# A nanobody loop against a VRR-NUC domain protein

A glutamate on one of the target's helices lies under three consecutive residues of the starting nanobody's CDR3 loop. Beside it, helix and strands form a largely nonpolar patch. The target is a VRR-NUC domain-containing protein from a marine sediment metagenome. All structures and binding effects here are model predictions, not experimental findings.

Target: MAAKRKAQQQAPISEKAFQAQIVDAARALSWYVFHVYDSRRSSTGFPDLELIRGATMLRLEVKTEDGVVADEQQAYIDRLNQVKYVVADVVRPSHWDEVLDTLKRAAR

Starting nanobody: QVQLQESGGGLVQAGGSLRLSCAASERTFSDYSMGWFRQGPGKEREFAAAISWDGGSTYYADSVKGRFTISRDNDKNTVYLQMNSLKPDDTAVYYCAALNSKLNLLIYFPDAYDYWGQGTQVTVSS

In silico complex, binder last:
């Protein structure tokens, strides 16, 4: 059965726009926000965002829906998840509801 | 909605092994990340281990890393905790919990887990 239902989707949200959406929500929910990037100097896969509230740190690598996670980025995320009170992950626009839920509920 | 039942607890000597199971009643078990938490005598409930909804990522507290292994079988709606090299400090009630999230961001936070089992007692004698 041909999938003619693959009609044009709406233009995907850019990585920059999705990042701004996360930042705005995090600030509204009292997270301290850093943009820890400017990747012209970075070769390590350092996550784009650092969010701090109370004793919790979130480290988020922001990608478009189809964006590739480099091996270096994934290795660094895996390392961060070994650190007590740090949670790191890759987030994409389709994850928005869960990202927002995380920002509301994360308290360690 | 989701009912969780732990089993496999019991009495074991230090250095021994136990395997805990947590059976879930929900047809959409594969939508849930699963965690094991434990509460020792006079202590607060603490994170022990978790596994992502798709089984691709596992997470361990420092105190159990290298000794405990979490796994899941989505066909059986079951998550397992293999506990090796058990110590008296591992004595606790072990709780299984389910997290309705596609991300791993909430995996460590007990307040984020939507459903909890009744717990199974593990006692490690010296």
């Amino acid at each position: 059965m041909a999938a003619k239902r693959k009609a044009q989707q709406q233009a995907p949200i850019s990585e920059k726009a999705f990042q701004a959406q996360i930042v705005d929500a995090a600030r509204a929910l009292s997270w301290y926000v850093f943009h820890v990037y400017d990747s012209r100097r970075s070769s390590t896969g350092f996550p784009d965002l650092e969010l701090i509230r109370g004793a919790t740190m979130l480290r988020l690598e922001v990608k478009t829906e189809d964006g590739v996670v480099a091996d270096e980025q994934q290795a660094y995320i895996d390392r961060l998840n070994q650190v007590k009170y740090v949670v790191a992950d890759v987030v994409r626009p389709s994850h928005w509801d869960e990202v927002l839920d995380t920002l509301k509920r994360a308290a360690r | 909605q989701v009912q969780l039942q732990e089993s496999g607890g019991g009495l074991v000597q230090a250095g021994g092994s136990l395997r805990l199971s947590c059976a879930a009643s929900e047809r959409t078990f594969s939508d849930y990340s699963m965690g094991w938490f434990r509460q020792g005598p006079g202590k607060e409930r603490e994170f022990a281990a978790a596994i992502s909804w798709d089984g691709g990522s596992t997470y361990y507290a420092d105190s159990v890393k290298g000794r405990f292994t979490i796994s899941r079988d989505n066909d059986k709606n079951t998550v397992y905790l293999q506990m090796n090299s058990l110590k008296p400090d591992d004595t606790a009630v072990y709780y299984c919990a389910a997290l309705n999230s596609k991300l791993n961001l909430l995996i460590y936070f007990p307040d984020a887990y939507d459903y909890w089992g009744q717990g199974t007692q593990v006692t490690v004698s010296s």

Numbering is sequential along each chain, not an antibody scheme. Each step makes swaps in the baseline, the best design so far.

## CDR3 across the helix and strands

In step 1, L105V+L106V+F109Y+D111G is expected to weaken binding. In the baseline, the binder's Leu105 rests against target Leu60, Val87, Asp89 and Thr102, Leu106 against Thr102 and Ala106, and Phe109 against Val87, Ala106 and Arg108. Binder Asp111 only grazes target Arg105. The variant has no reliable placement. Shorter valines may underfill the patch, but the four swaps cannot be judged separately.

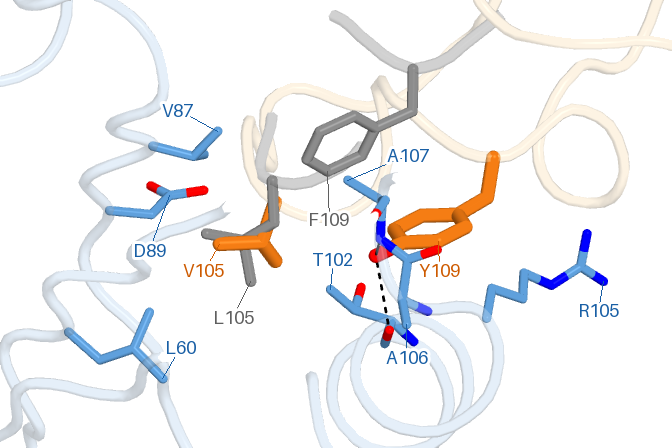
L105V and F109Y near target Leu60, Val87 and Ala106, with old side chains gray, new ones orange and target residues blue. These views use one predicted model apiece and draw its polar contacts as dashes; the text counts only contacts that most of the models share.

With N100T+L103V+N104Y+F109K in step 2, predicted binding goes down. Binder Asn100 hardly reaches target Glu98, but Leu103 nestles against His95, Glu98 and Val99, and the backbone of Asn104 hydrogen-bonds to Asp89. The variant's position is uncertain. Trimming the leucine, enlarging the asparagine or putting a charge where Phe109 sat could each contribute.

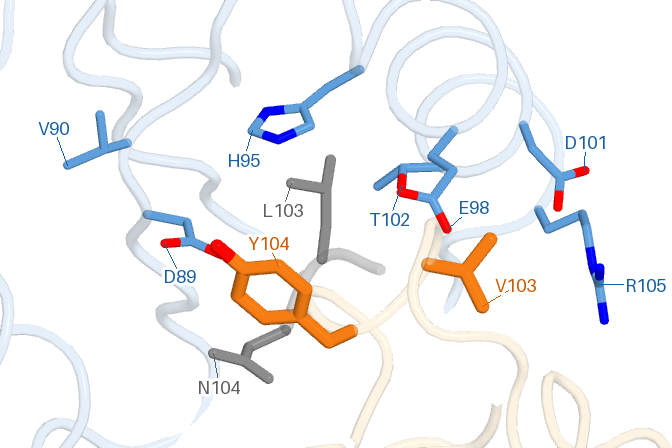
L103V and N104Y, overlaid on the earlier pose, near target Asp89, His95 and Glu98.

## Tyr108 and Leu105 around target Val87

Checked in silico, step 3's Y108P looks like a downgrade. The binder's tyrosine hydrogen-bonds to the backbone of target Asn81 and leans on Val87. Proline has neither the reach nor the hydroxyl and constrains the loop, which may explain why no dependable pose emerges.

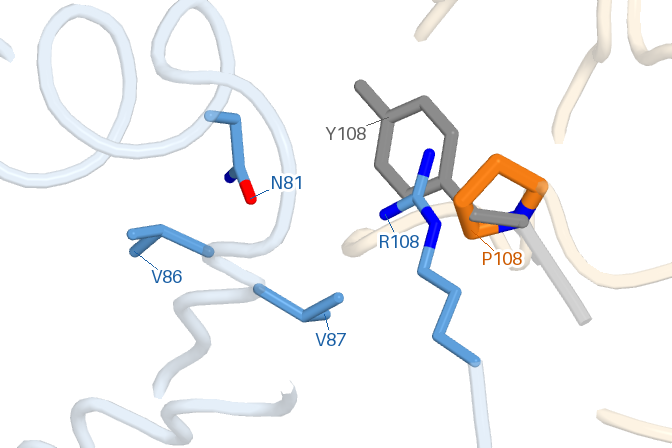
Y108P, overlaid on the earlier pose, near target Asn81 and Val87.

Step 4's L105M variant is predicted to bind worse, with no settled pose. Methionine is also hydrophobic, but it is unbranched and more flexible. The hollow around target Leu60, Val87 and Thr102 therefore seems to select for shape as well as greasiness.

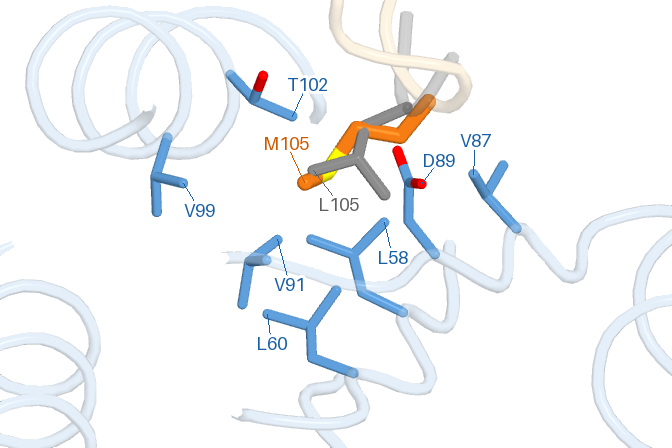
L105M among target Leu60, Val87, Asp89 and Thr102.

## Backbone contacts with the helix

In step 5, K102L is expected to weaken binding, and the variant cannot be placed reliably. Binder Lys102 bonds to target Glu98 through its backbone, which leucine could also do. Perhaps a nonpolar side chain is a poor neighbor for that carboxylate.

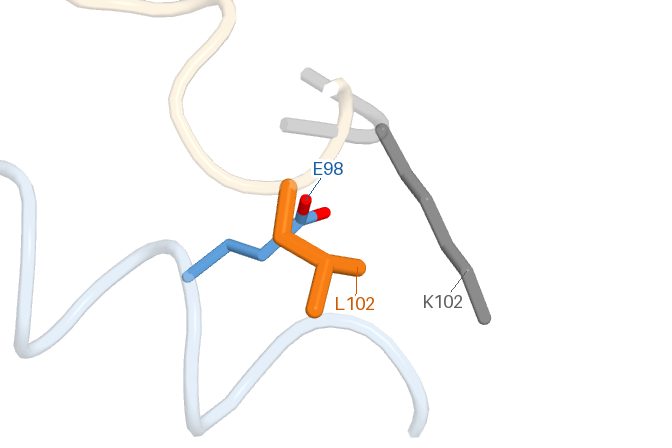
K102L, overlaid on the earlier pose, beside target Glu98.

With A112I in step 6, computed binding drops. Binder Ala112 also uses its backbone, bonding to target Arg105. The variant's pose is unresolved, but a bulky, branched side chain plausibly crowds this part of the loop.

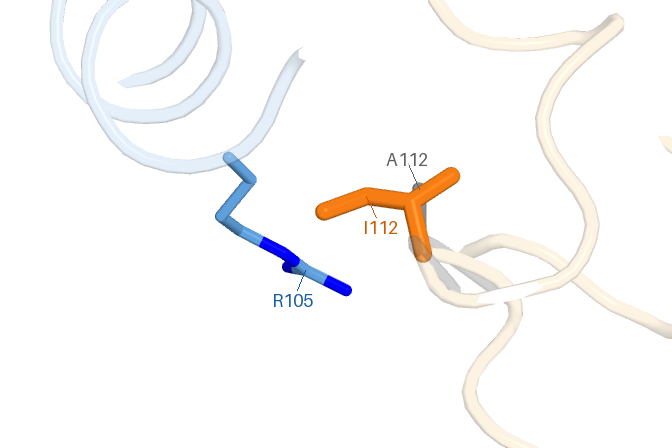
A112I, overlaid on the earlier pose, beside target Arg105.

## Along the target's strands

Step 7's Y108D comes out of the calculation as a downgrade, without a trustworthy pose. Aspartate is probably too short to reach the backbone of target Asn81, and it offers nonpolar Val87 a charge in place of a ring. Like proline, it lacks tyrosine's pairing of a flat surface with a polar tip.

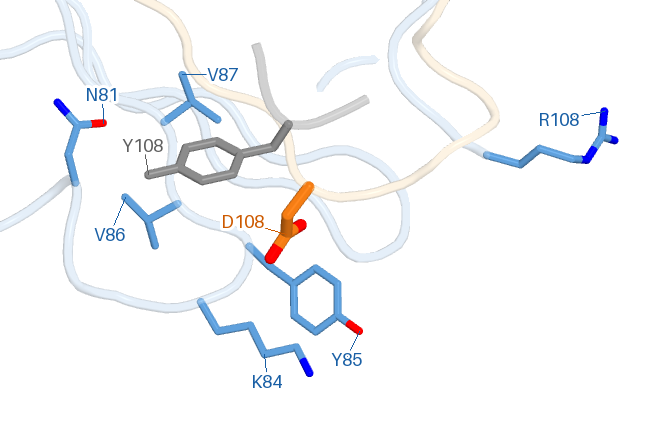
Y108D near target Asn81 and Val87.

The N104S variant of step 8 binds worse in the model, which finds no clear placement for it. Binder Asn104 holds target Asp89 through its backbone, a group serine retains, so the contacts do not explain the loss.

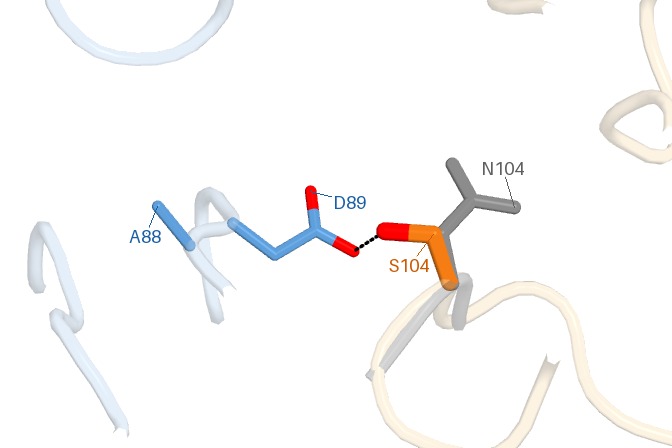
N104S beside target Ala88 and Asp89.

In step 9, F109H is expected to weaken binding, again leaving the pose in doubt. Histidine puts a more polar ring where the binder's phenylalanine meets target Val87, Ala106 and Arg108. It may fit poorly there, though that does not show that phenylalanine is required.

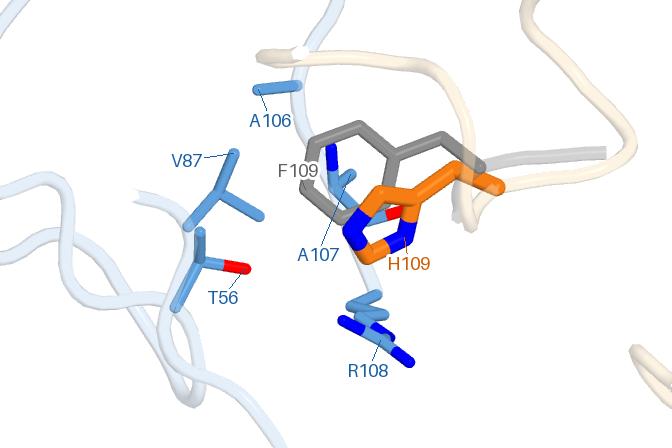
F109H, overlaid on the earlier pose, near target Val87, Ala106 and Arg108.

## Around target Glu98

With S101H in step 10, predicted binding goes up. Binder Ser101 makes a hydrogen bond to target Glu98. Histidine instead lies against both Glu98 and Asp101 and hydrogen-bonds to Asp101, while binder Leu106 gains contact with target Arg105. The larger polar ring appears to span two acidic residues one helical turn apart. This variant becomes the baseline.

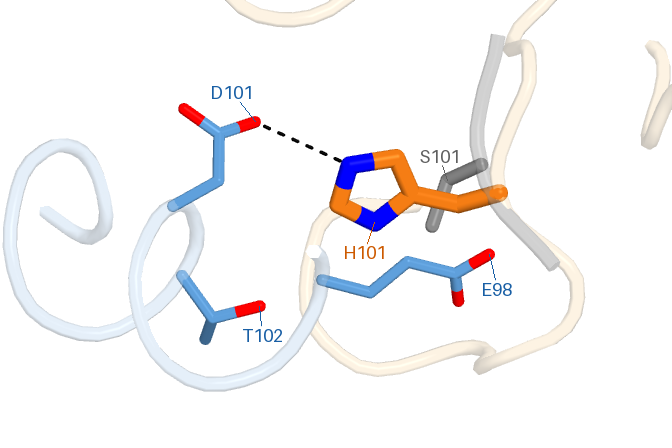
S101H beside target Glu98, Asp101 and Thr102.

Checked in silico, step 11's K102T looks like a wash. The binder's threonine keeps the backbone bond to target Glu98, adds another hydrogen bond to it and touches Lys4. Binder Thr28 also meets target Met1. The new bond may merely offset the loss of lysine's positive charge, something leucine could not do. The baseline keeps Lys102.

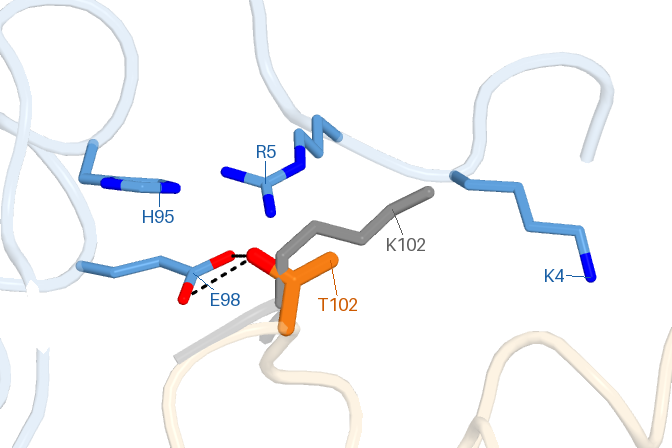
K102T near target Lys4 and Glu98.

Step 12's L103W variant is predicted to bind far worse. In the current baseline, binder Leu103 tucks against target Val91, His95 and Glu98, with a backbone bond to Glu98. Tryptophan yields no credible pose, probably because its double ring overfills this recess.

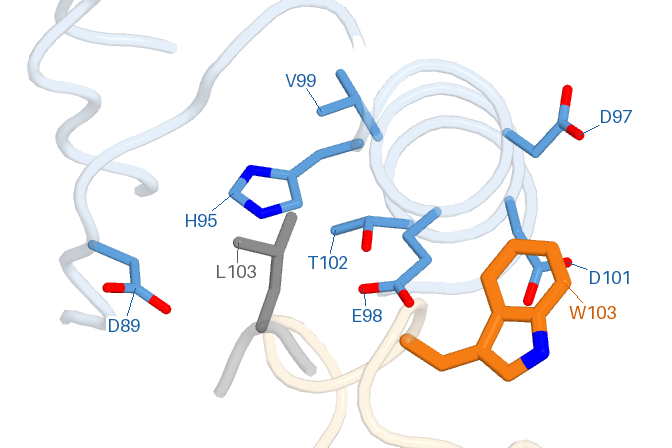
L103W, overlaid on the earlier pose, near target His95, Glu98 and Val99.

## Target Arg105 and the nonpolar patch

In step 13, A112G is expected to improve binding. Glycine keeps alanine's backbone bond to target Arg105. Elsewhere, binder Tyr108 recovers the bond to the Asn81 backbone that it had in the starting design, and Phe109 reaches target Thr56. Taken with the isoleucine result, this suggests that less bulk or more backbone freedom helps the loop settle. Gly112 joins His101 in the baseline.

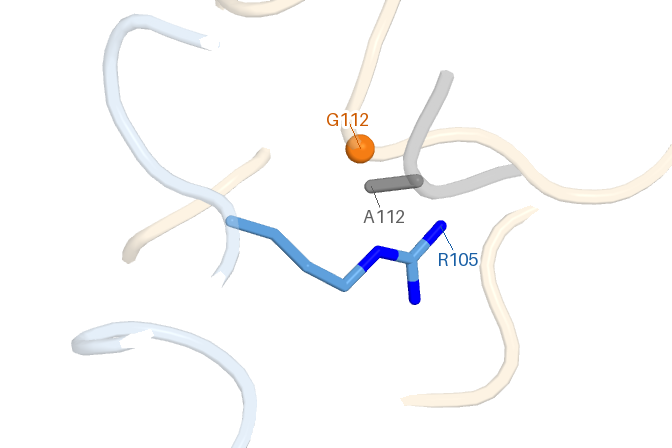
A112G beside target Arg105.

With L105P in step 14, modelled binding falls sharply and no convincing pose remains. Binder Leu105 now touches target Ala88 as well as Leu60, Val87, Asp89 and Thr102. Proline would likely leave that space underfilled and distort the backbone.

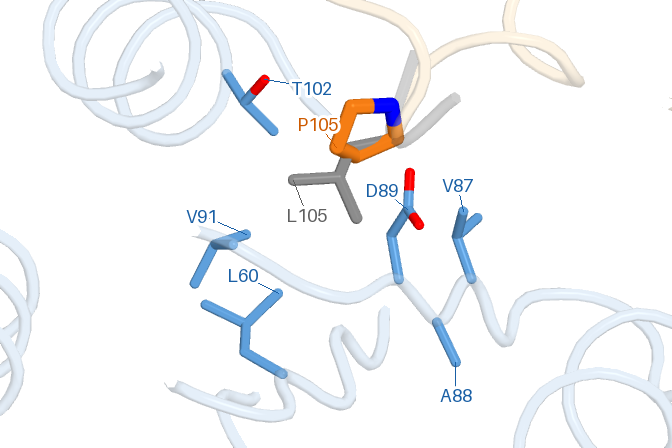
L105P, overlaid on the earlier pose, near target Leu60, Val87 and Thr102.

## CDR2 and the middle of CDR3

In silico, step 15's S52R+L103I+N104T+F109T looks like an upgrade. Binder Ile103 keeps leucine's contacts and adds target Val99. Thr104 keeps the backbone bond to target Asp89 and adds a second hydrogen bond there. Serine also has a hydroxyl yet fared worse, so threonine's branching or its new neighbors may matter.

Neither serine nor arginine at binder position 52 touches the target steadily, and Thr109 gives up phenylalanine's contacts with target Thr56 and Val87. Binder Tyr59 gains contact with target Asn81, while target Arg105 loses its bond to Gly112 and a salt bridge with binder Asp114. No single swap can take the credit, and all four enter the baseline.

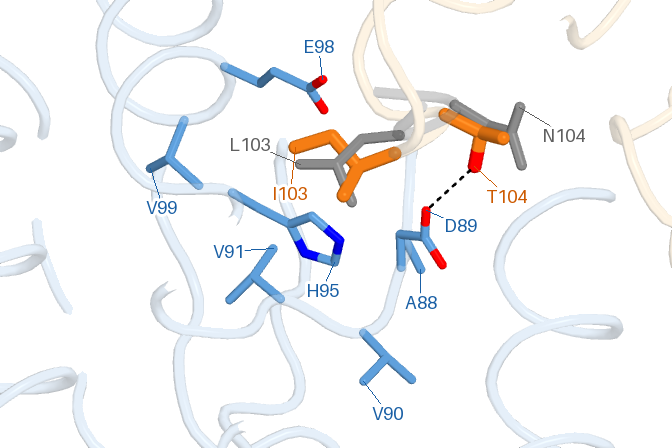
L103I and N104T near target Asp89, Val91, Glu98 and Val99.

Step 16's S57D+Y59F+H101D+T104N variant is predicted to bind far worse and has no reliable pose. In the baseline's CDR2, Ser57 hydrogen-bonds to target Asp78 and Tyr59 rests on Asn81. The swaps put one aspartate by Asp78 and another where His101 meets target Glu98 and Asp101, so charge repulsion is a likely cause. Losing the hydroxyls of binder Tyr59 and Thr104 may also contribute. The baseline stands.

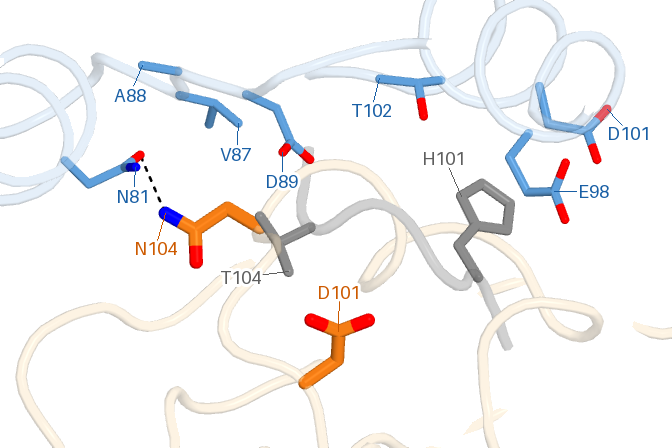
H101D and T104N near target Asp89, Glu98 and Asp101.

## The whole interface

The best design comes from step 15 and carries S52R+S101H+L103I+N104T+F109T+A112G. It is predicted to bind far better than the start, with moderate confidence in the modelled interface.

Final nanobody: QVQLQESGGGLVQAGGSLRLSCAASERTFSDYSMGWFRQGPGKEREFAAAIRWDGGSTYYADSVKGRFTISRDNDKNTVYLQMNSLKPDDTAVYYCAALNHKITLLIYTPDGYDYWGQGTQVTVSS

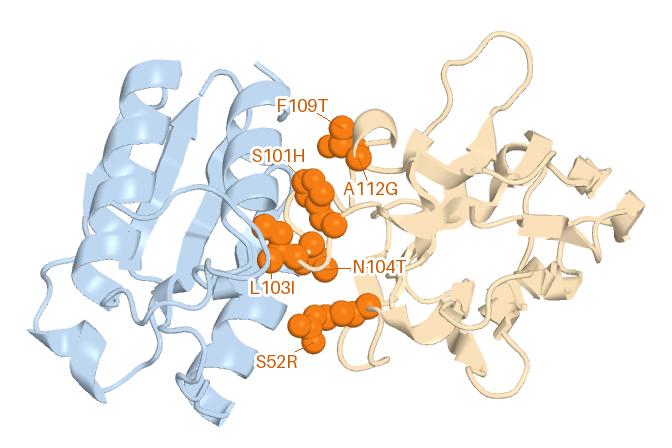
The final complex, with the target pale blue, the binder pale orange and side chains that differ from the start as orange spheres.

## What this target wants

The predictions favor a CDR3 with a hydrophobic center and polar flanks. The center uses isoleucine or leucine at binder position 103 against target Val91 and His95, Leu105 against Leu60 and Val87, and Leu106 against Thr102 and Ala106. Binder Tyr108 covers target Val87 and bonds to the Asn81 backbone.

Facing the acidic residues, they favor histidine at binder position 101, lysine or threonine at 102 and, less certainly, threonine at 104. Glycine suits position 112, and the ring at 109 is dispensable in the final combination. Binder Ser57, Tyr59 and framework Lys65 add contacts with target Asp78, Asn81 and Gln82, while the backbone of Asp111 holds target Arg105.

The predictions disfavor large side chains at binder positions 103 and 112, leucine at 102, and the replacements tried for Leu105 and Tyr108. New negative charges facing target Asp78, Glu98 or Asp101 also look unfavorable, though they were tried only in combination.